Reading a nanobody interface with a single-stranded DNA-binding protein

The target is a single-stranded DNA-binding protein from the Terrabacteria group.

Target sequence: MLNQFVIVGRLVRDPELHETDNGKKVTNITVAVPRSYKNANGEYETDFIRCTLWAGVAQNTTEYCKKGDLLGVKGRVQTRNVEKDDKPTSVIEMVAEKITFLSNKKAEAD

Starting nanobody: DVQLQESGGGLVQAGGSLRLSCAASGSISDFAITGWWRQAPGKEREFVARIAFDDSTDLADSVKGRFTISIDSAENTLALQMNRLKPEDTAVYYCFAQDEERYWGQGTQVTVSS

In silico complex, binder last:
């Protein structure tokens, strides 16, 4: 079965590690991904992609990644039902399975 | 929330220079992207320049070589240096800052006389 996403972008904020009620490690990250084409107004827009990280991936990413780092993110896309305005709504969830550190902003700014 | 304030607009002769500044209620460098758009009378807003938190920049073709965008760490401001100004650069200039959401300033008038 074919279900995969791959993005490269910069981490928008420091990750924070949390635990679910079941004791599982989780973090959410947002990755800024520039588009490769201009819109009608001449701007290369940027997508802000939220990814969910679990267990060891969450723990390692939280420990080693900071705002501004350039990351490769590989994972799968899934759906989740949530309640929105008192009715069930299907939302898309990006689950990161592998994070590849590519460079940090700190080395570029110092 | 986030408030942006432009300054440095005014009247200038063609061929002259002007420096716009934009201050945020917080740290301007904390945003993933900051930049400038402009709107001339009777026209739609158009992109001018942006700088990302990795210091990469992008400028509209009409201003490349004449305008420079930067973040001034000492002043905590986003700056747009505008050189060799032309009458067609006359517009209201708006700064913006963006993480997930994009925030806009109120605008500052730049008028370039011939």

Residues are numbered sequentially, without an antibody numbering scheme. All structures and outcomes here are computed predictions, and real binding may differ.

The nanobody's framework residues W37, R45 and F47 meet the target loop around N41 and E43. In CDR1, I33 rests on target T46. In CDR2, R50 hydrogen-bonds to target Y44 and T46, while F53 lies against target R10, L11 and V12. CDR3 reaches target R13, T30 and F48. Each mutant is compared with the best design so far, the parent sequence.

What happens with S29A in CDR1 and D54S in CDR2? The mutant scores above the starting design and becomes the parent sequence. Position 29 loses a faint contact with target K105, and position 54 trades its salt bridge with target R10 for a brush against K105. F53 gains target A32 and leaves K67, but these contacts do not clearly explain the improvement.

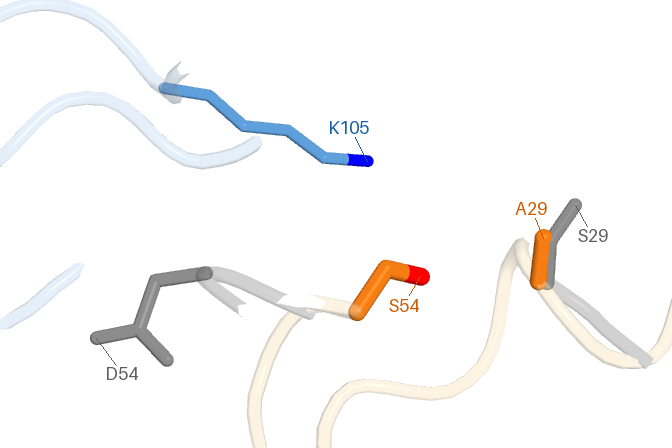
S29A and D54S near target K105, with old side chains gray, new ones orange and target residues blue. In every panel, a dashed line is a polar contact in that particular model; a bond that most other predictions lack is treated as absent in the text.

How do S54G and the CDR3 swap Q98E fare? Together they are predicted to be beneficial, and both carry forward. G54 has no steady contact, and E98 lies on target F48 as the glutamine did. Elsewhere, W37 and R50 gain polar bonds to target E43, so the benefit may be indirect.

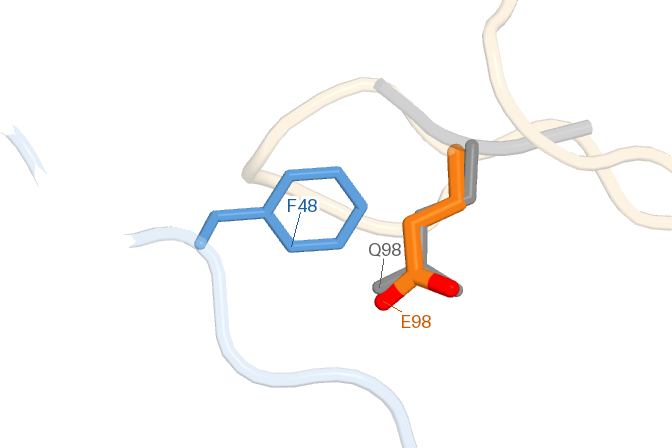
Q98E beside target F48.

What about I33W with R50L? This mutant ranks far lower, with no reliable placement on the target. I33 had covered target T46 and F48, and R50 had bonded to target E43, Y44 and T46. Tryptophan may be too bulky, and leucine cannot make those bonds, but their effects cannot be separated.

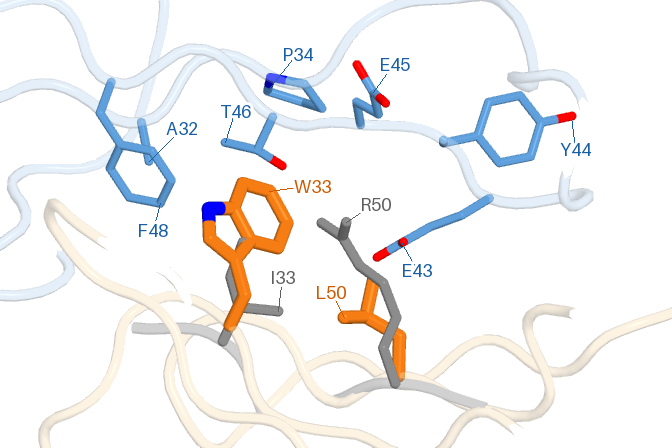
I33W and R50L laid onto the parent's pose, near target E43, Y44, T46 and F48.

Where does F31L in CDR1, paired with F53M, leave the design? It is a much poorer predicted binder. Position 31 loses only a glancing contact with target K67. F53 had spread across target R10, L11, V12, A32 and G68, whereas methionine keeps just R10. A flexible chain may fill this patch less well than a flat ring.

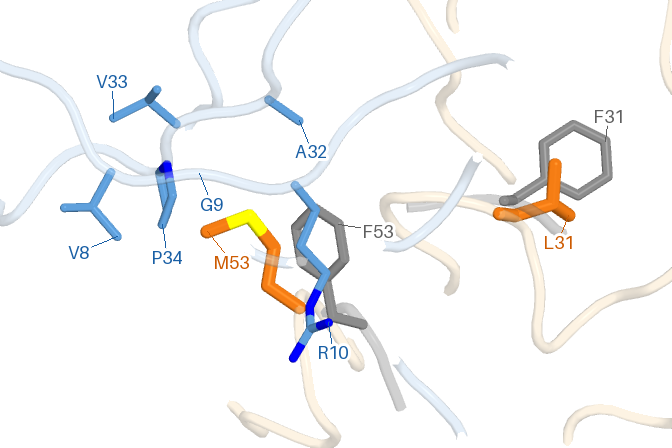
F31L and F53M, with target R10, A32 and P34.

What does I33V do on its own? It scores far below the parent sequence. Valine, one carbon smaller, still meets target T46 but no longer F48. Bonds from W37 and R50 to target E43 vanish, as does a salt bridge between binder D55 and target R10. A short side chain here may unsettle the wider interface.

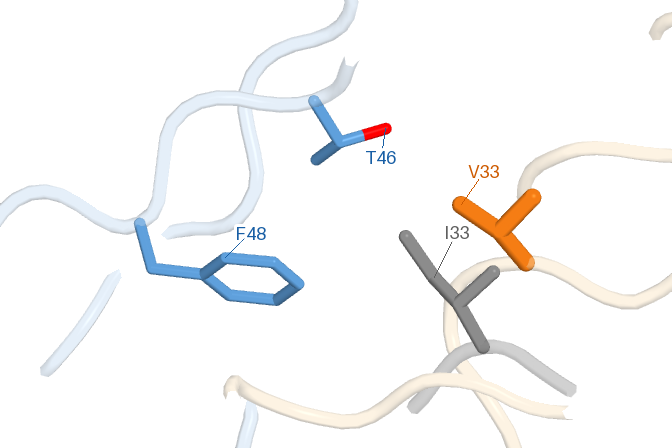
I33V beside target T46 and F48.

And D99N, in CDR3? The mutant ranks higher and becomes the parent sequence. Aspartate formed a salt bridge with target R13, while neutral asparagine settles against target V12. Binder E100 already pairs with R13, so another acid may be unnecessary. The gain comes even though binder E98 now sits near the like-charged target E43.

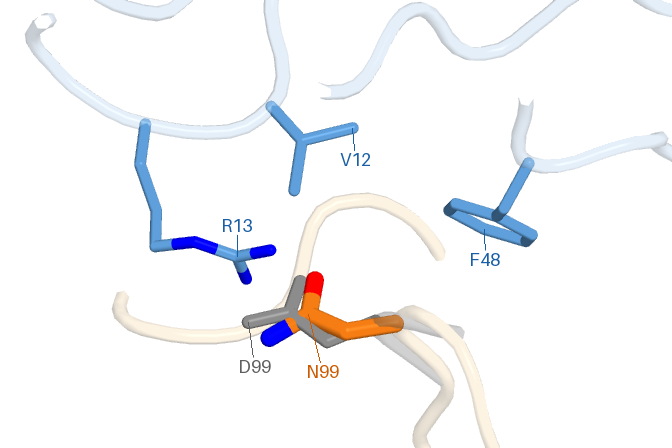
D99N with target V12, R13 and F48.

How does F31D turn out? It is predicted to be strongly deleterious. Both residues only graze target K67, so direct contact explains little. Yet W37 loses its hydrogen bond to target E43, and E100 its bond to target T30. Perhaps the ring supports the shape of CDR1.

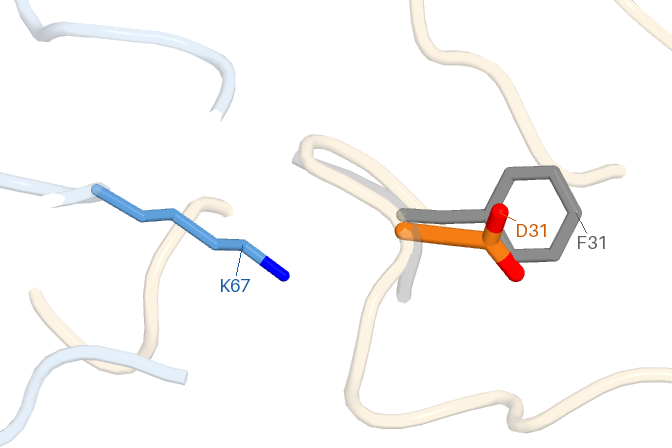
F31D near target K67.

What follows from R50S and S56N, both in CDR2? The pair is predicted to be neutral, and the parent sequence stays. S50 gives up all of the arginine's bonds to target E43, Y44 and T46, and N56 loses a faint contact with target R10. R50 thus appears more replaceable than its bonding suggests, at least alongside N56.

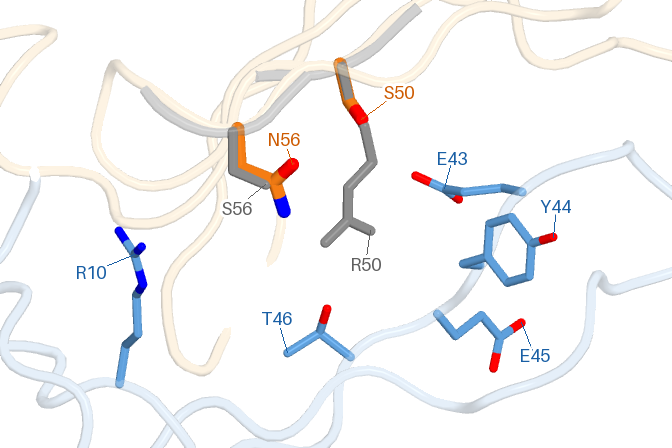
R50S and S56N with target R10, E43, Y44 and T46.

What is the effect of F53I alone? It is a poorer predicted binder. Isoleucine keeps target R10, V12 and G68 and adds K67, but misses L11 and A32, and D55 loses its salt bridge to R10. Being hydrophobic seems insufficient here, and the breadth of the ring probably matters.

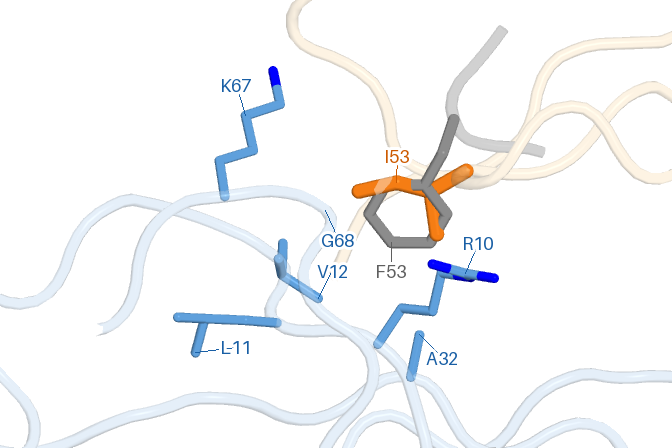
F53I among target R10, L11, V12, A32, K67 and G68.

What about D30E and A32V in the binder's CDR1? The mutant ranks level with the parent sequence and is not kept. Position 30 loses its backbone hydrogen bond to target K67. Valine presses more closely on target V12 and F48 than alanine did, while N99 leaves V12. The gains and losses may cancel.

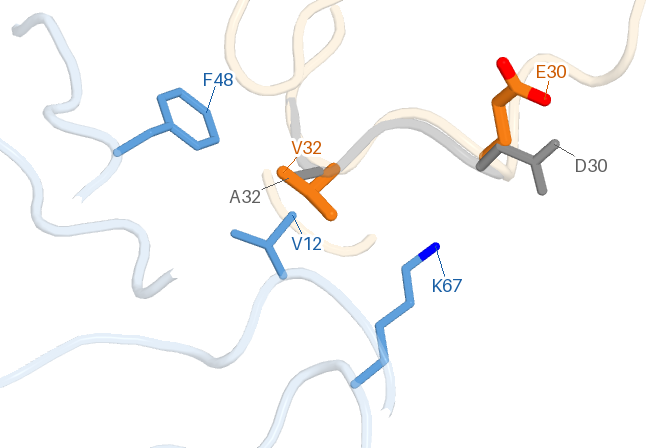
D30E and A32V with target V12, F48 and K67.

How do A29Q and I33K compare? They score about the same as the parent sequence, which remains in place. Position 29 loses a backbone bond to target K67. K33 gives up the isoleucine's packing but forms a salt bridge with target E43 and hydrogen bonds to target Y44 and T46, exactly the bonds R50 now loses. The long, positive lysine seems to take over the arginine's role.

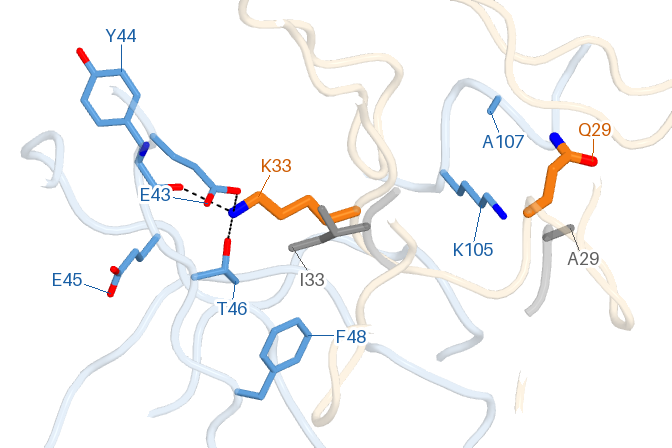
A29Q and I33K with target E43, Y44, T46, F48 and K105.

What does A52E bring to CDR2? It is predicted to be neutral and is left behind. Alanine only skims target R10, and glutamate skims R10 and T46 without forming a salt bridge. Opposite charges can be neighbours without pairing.

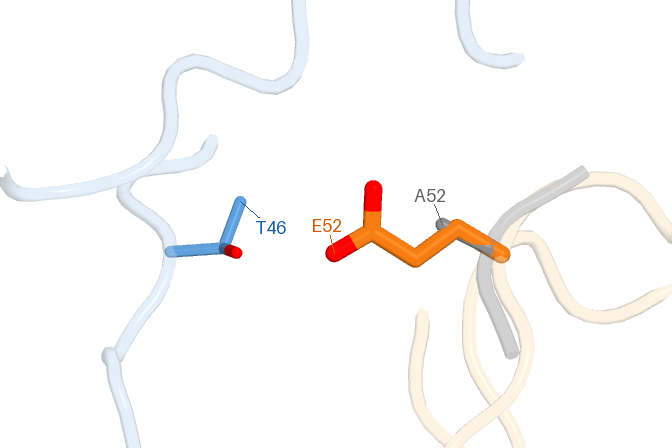
A52E near target T46.

What comes of F53D with D55Y? The mutant ranks far lower, and its position on the target is uncertain. The swaps remove both the ring lying over target L11 and V12 and the acid paired with target R10. Burying aspartate in that patch is probably costly, though either swap could contribute.

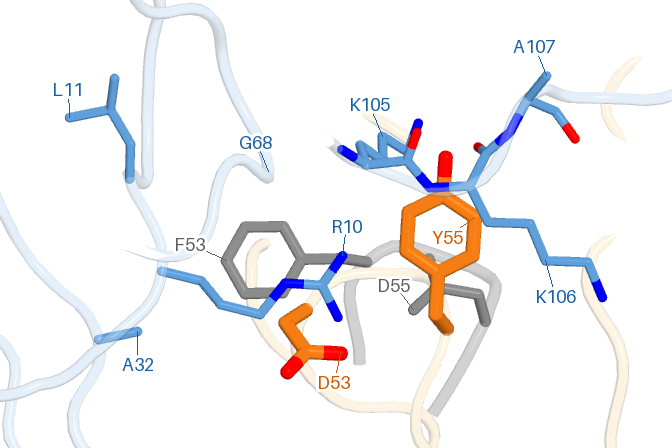
F53D and D55Y laid onto the parent's pose, near target R10, L11, A32 and G68.

And E100L with R102N, in CDR3? This is a much poorer predicted binder, again without a dependable pose. E100 had paired with target R13 and hydrogen-bonded to target T30, while R102 had paired with target E43. Uncharged replacements cannot form salt bridges, which suggests that at least one of these pairings matters.

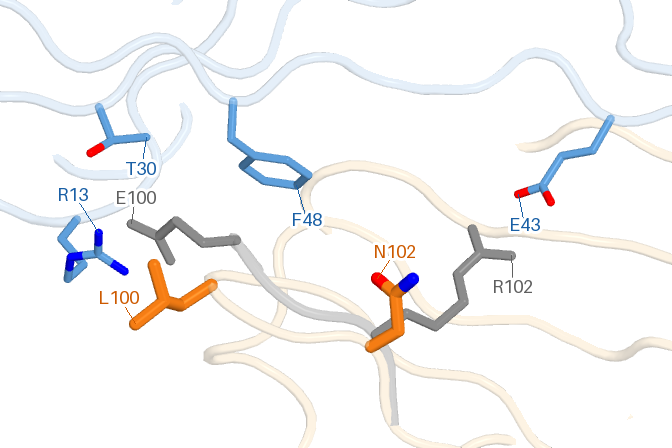
E100L and R102N laid onto the parent's pose, near target R13, T30, E43 and F48.

How does F31I fare alongside I33E? The combination scores far below the parent sequence. I31 has no steady contact, and the backbone bonds from positions 29 and 30 to target K67 disappear. E33 still lies on target T46 and F48 and even hydrogen-bonds to T46. The lost ring, or an added acid in the region of target E43, could be responsible.

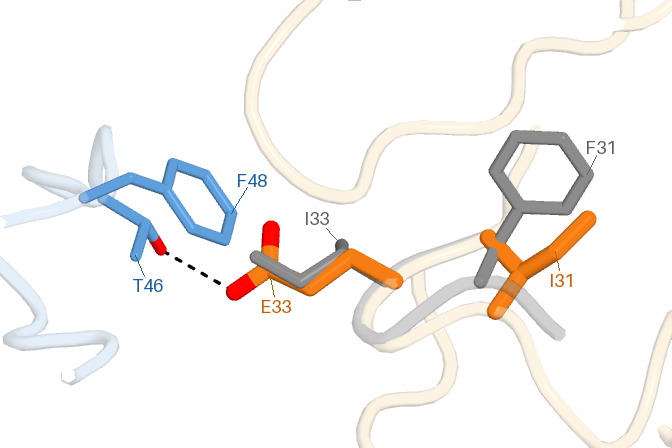
F31I and I33E with target T46 and F48.

What does F31Y do? It is predicted to be neutral, so phenylalanine stays. Tyrosine brushes target K67 just as before. It is also the only replacement here that keeps an aromatic ring and the only one to hold its rank, which fits a structural role for that ring.

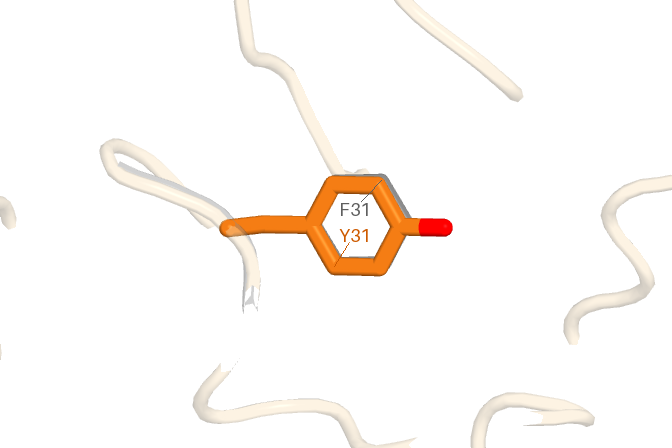
F31Y, with no target residue close enough to draw.

What happens when A29L accompanies F53M? The mutant ranks far lower. Positions 29 and 30 lose their backbone bonds to target K67, although D30 gains a salt bridge to it. M53 meets target R10, V12 and K67 but misses L11, A32 and G68. This echoes the other replacements of F53, though L29 may share the blame.

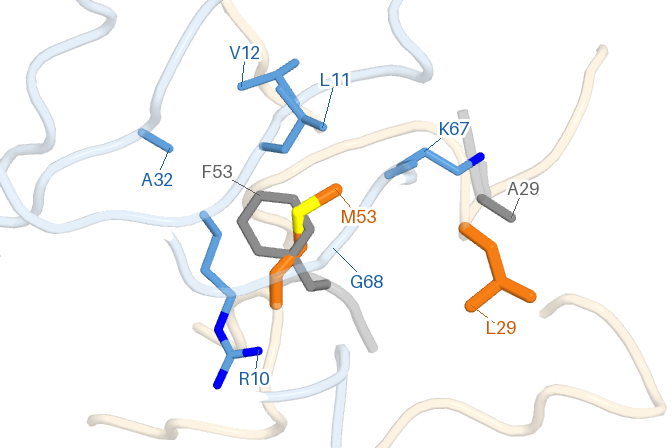
A29L and F53M with target R10, L11, V12, A32, K67 and G68.

The best design overall is the mutant that introduced D99N, carrying S29A, D54G, Q98E and D99N relative to the start. It ranks far higher than the starting nanobody, with a confidently predicted interface.

Final sequence: DVQLQESGGGLVQAGGSLRLSCAASGSIADFAITGWWRQAPGKEREFVARIAFGDSTDLADSVKGRFTISIDSAENTLALQMNRLKPEDTAVYYCFAENEERYWGQGTQVTVSS

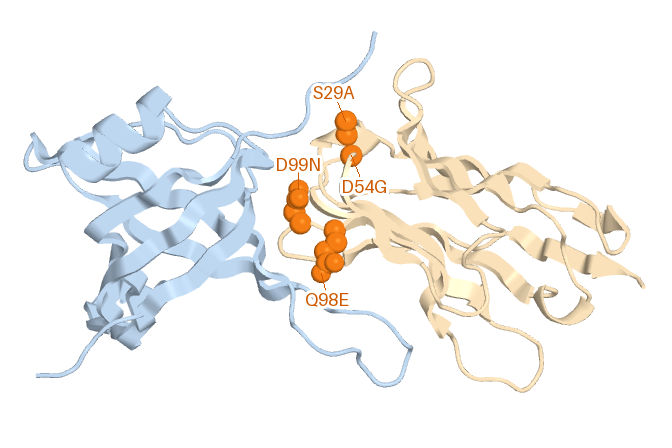
The final complex, with the target pale blue, the binder pale orange and side chains that differ from the start as orange spheres.

So what does this target want? The predictions favor a broad aromatic ring at binder position 53, over target R10, L11, V12, A32 and G68. At 33 they favor isoleucine against target T46 and F48, with lysine tolerated in a different, polar role. At 31 they favor phenylalanine or tyrosine, despite little direct contact.

Around these, the favored design pairs D55 with target R10, E100 with target R13 and R102 with target E43, while W37, R45 and F47 hold the target loop around N41. It has small residues at 29 and 54, glutamate at 98 and neutral asparagine at 99. Positions 50 and 52 appear more forgiving. The predictions argue against shortening I33, removing the ring at 31 or 53, and stripping the charges from 100 and 102 together.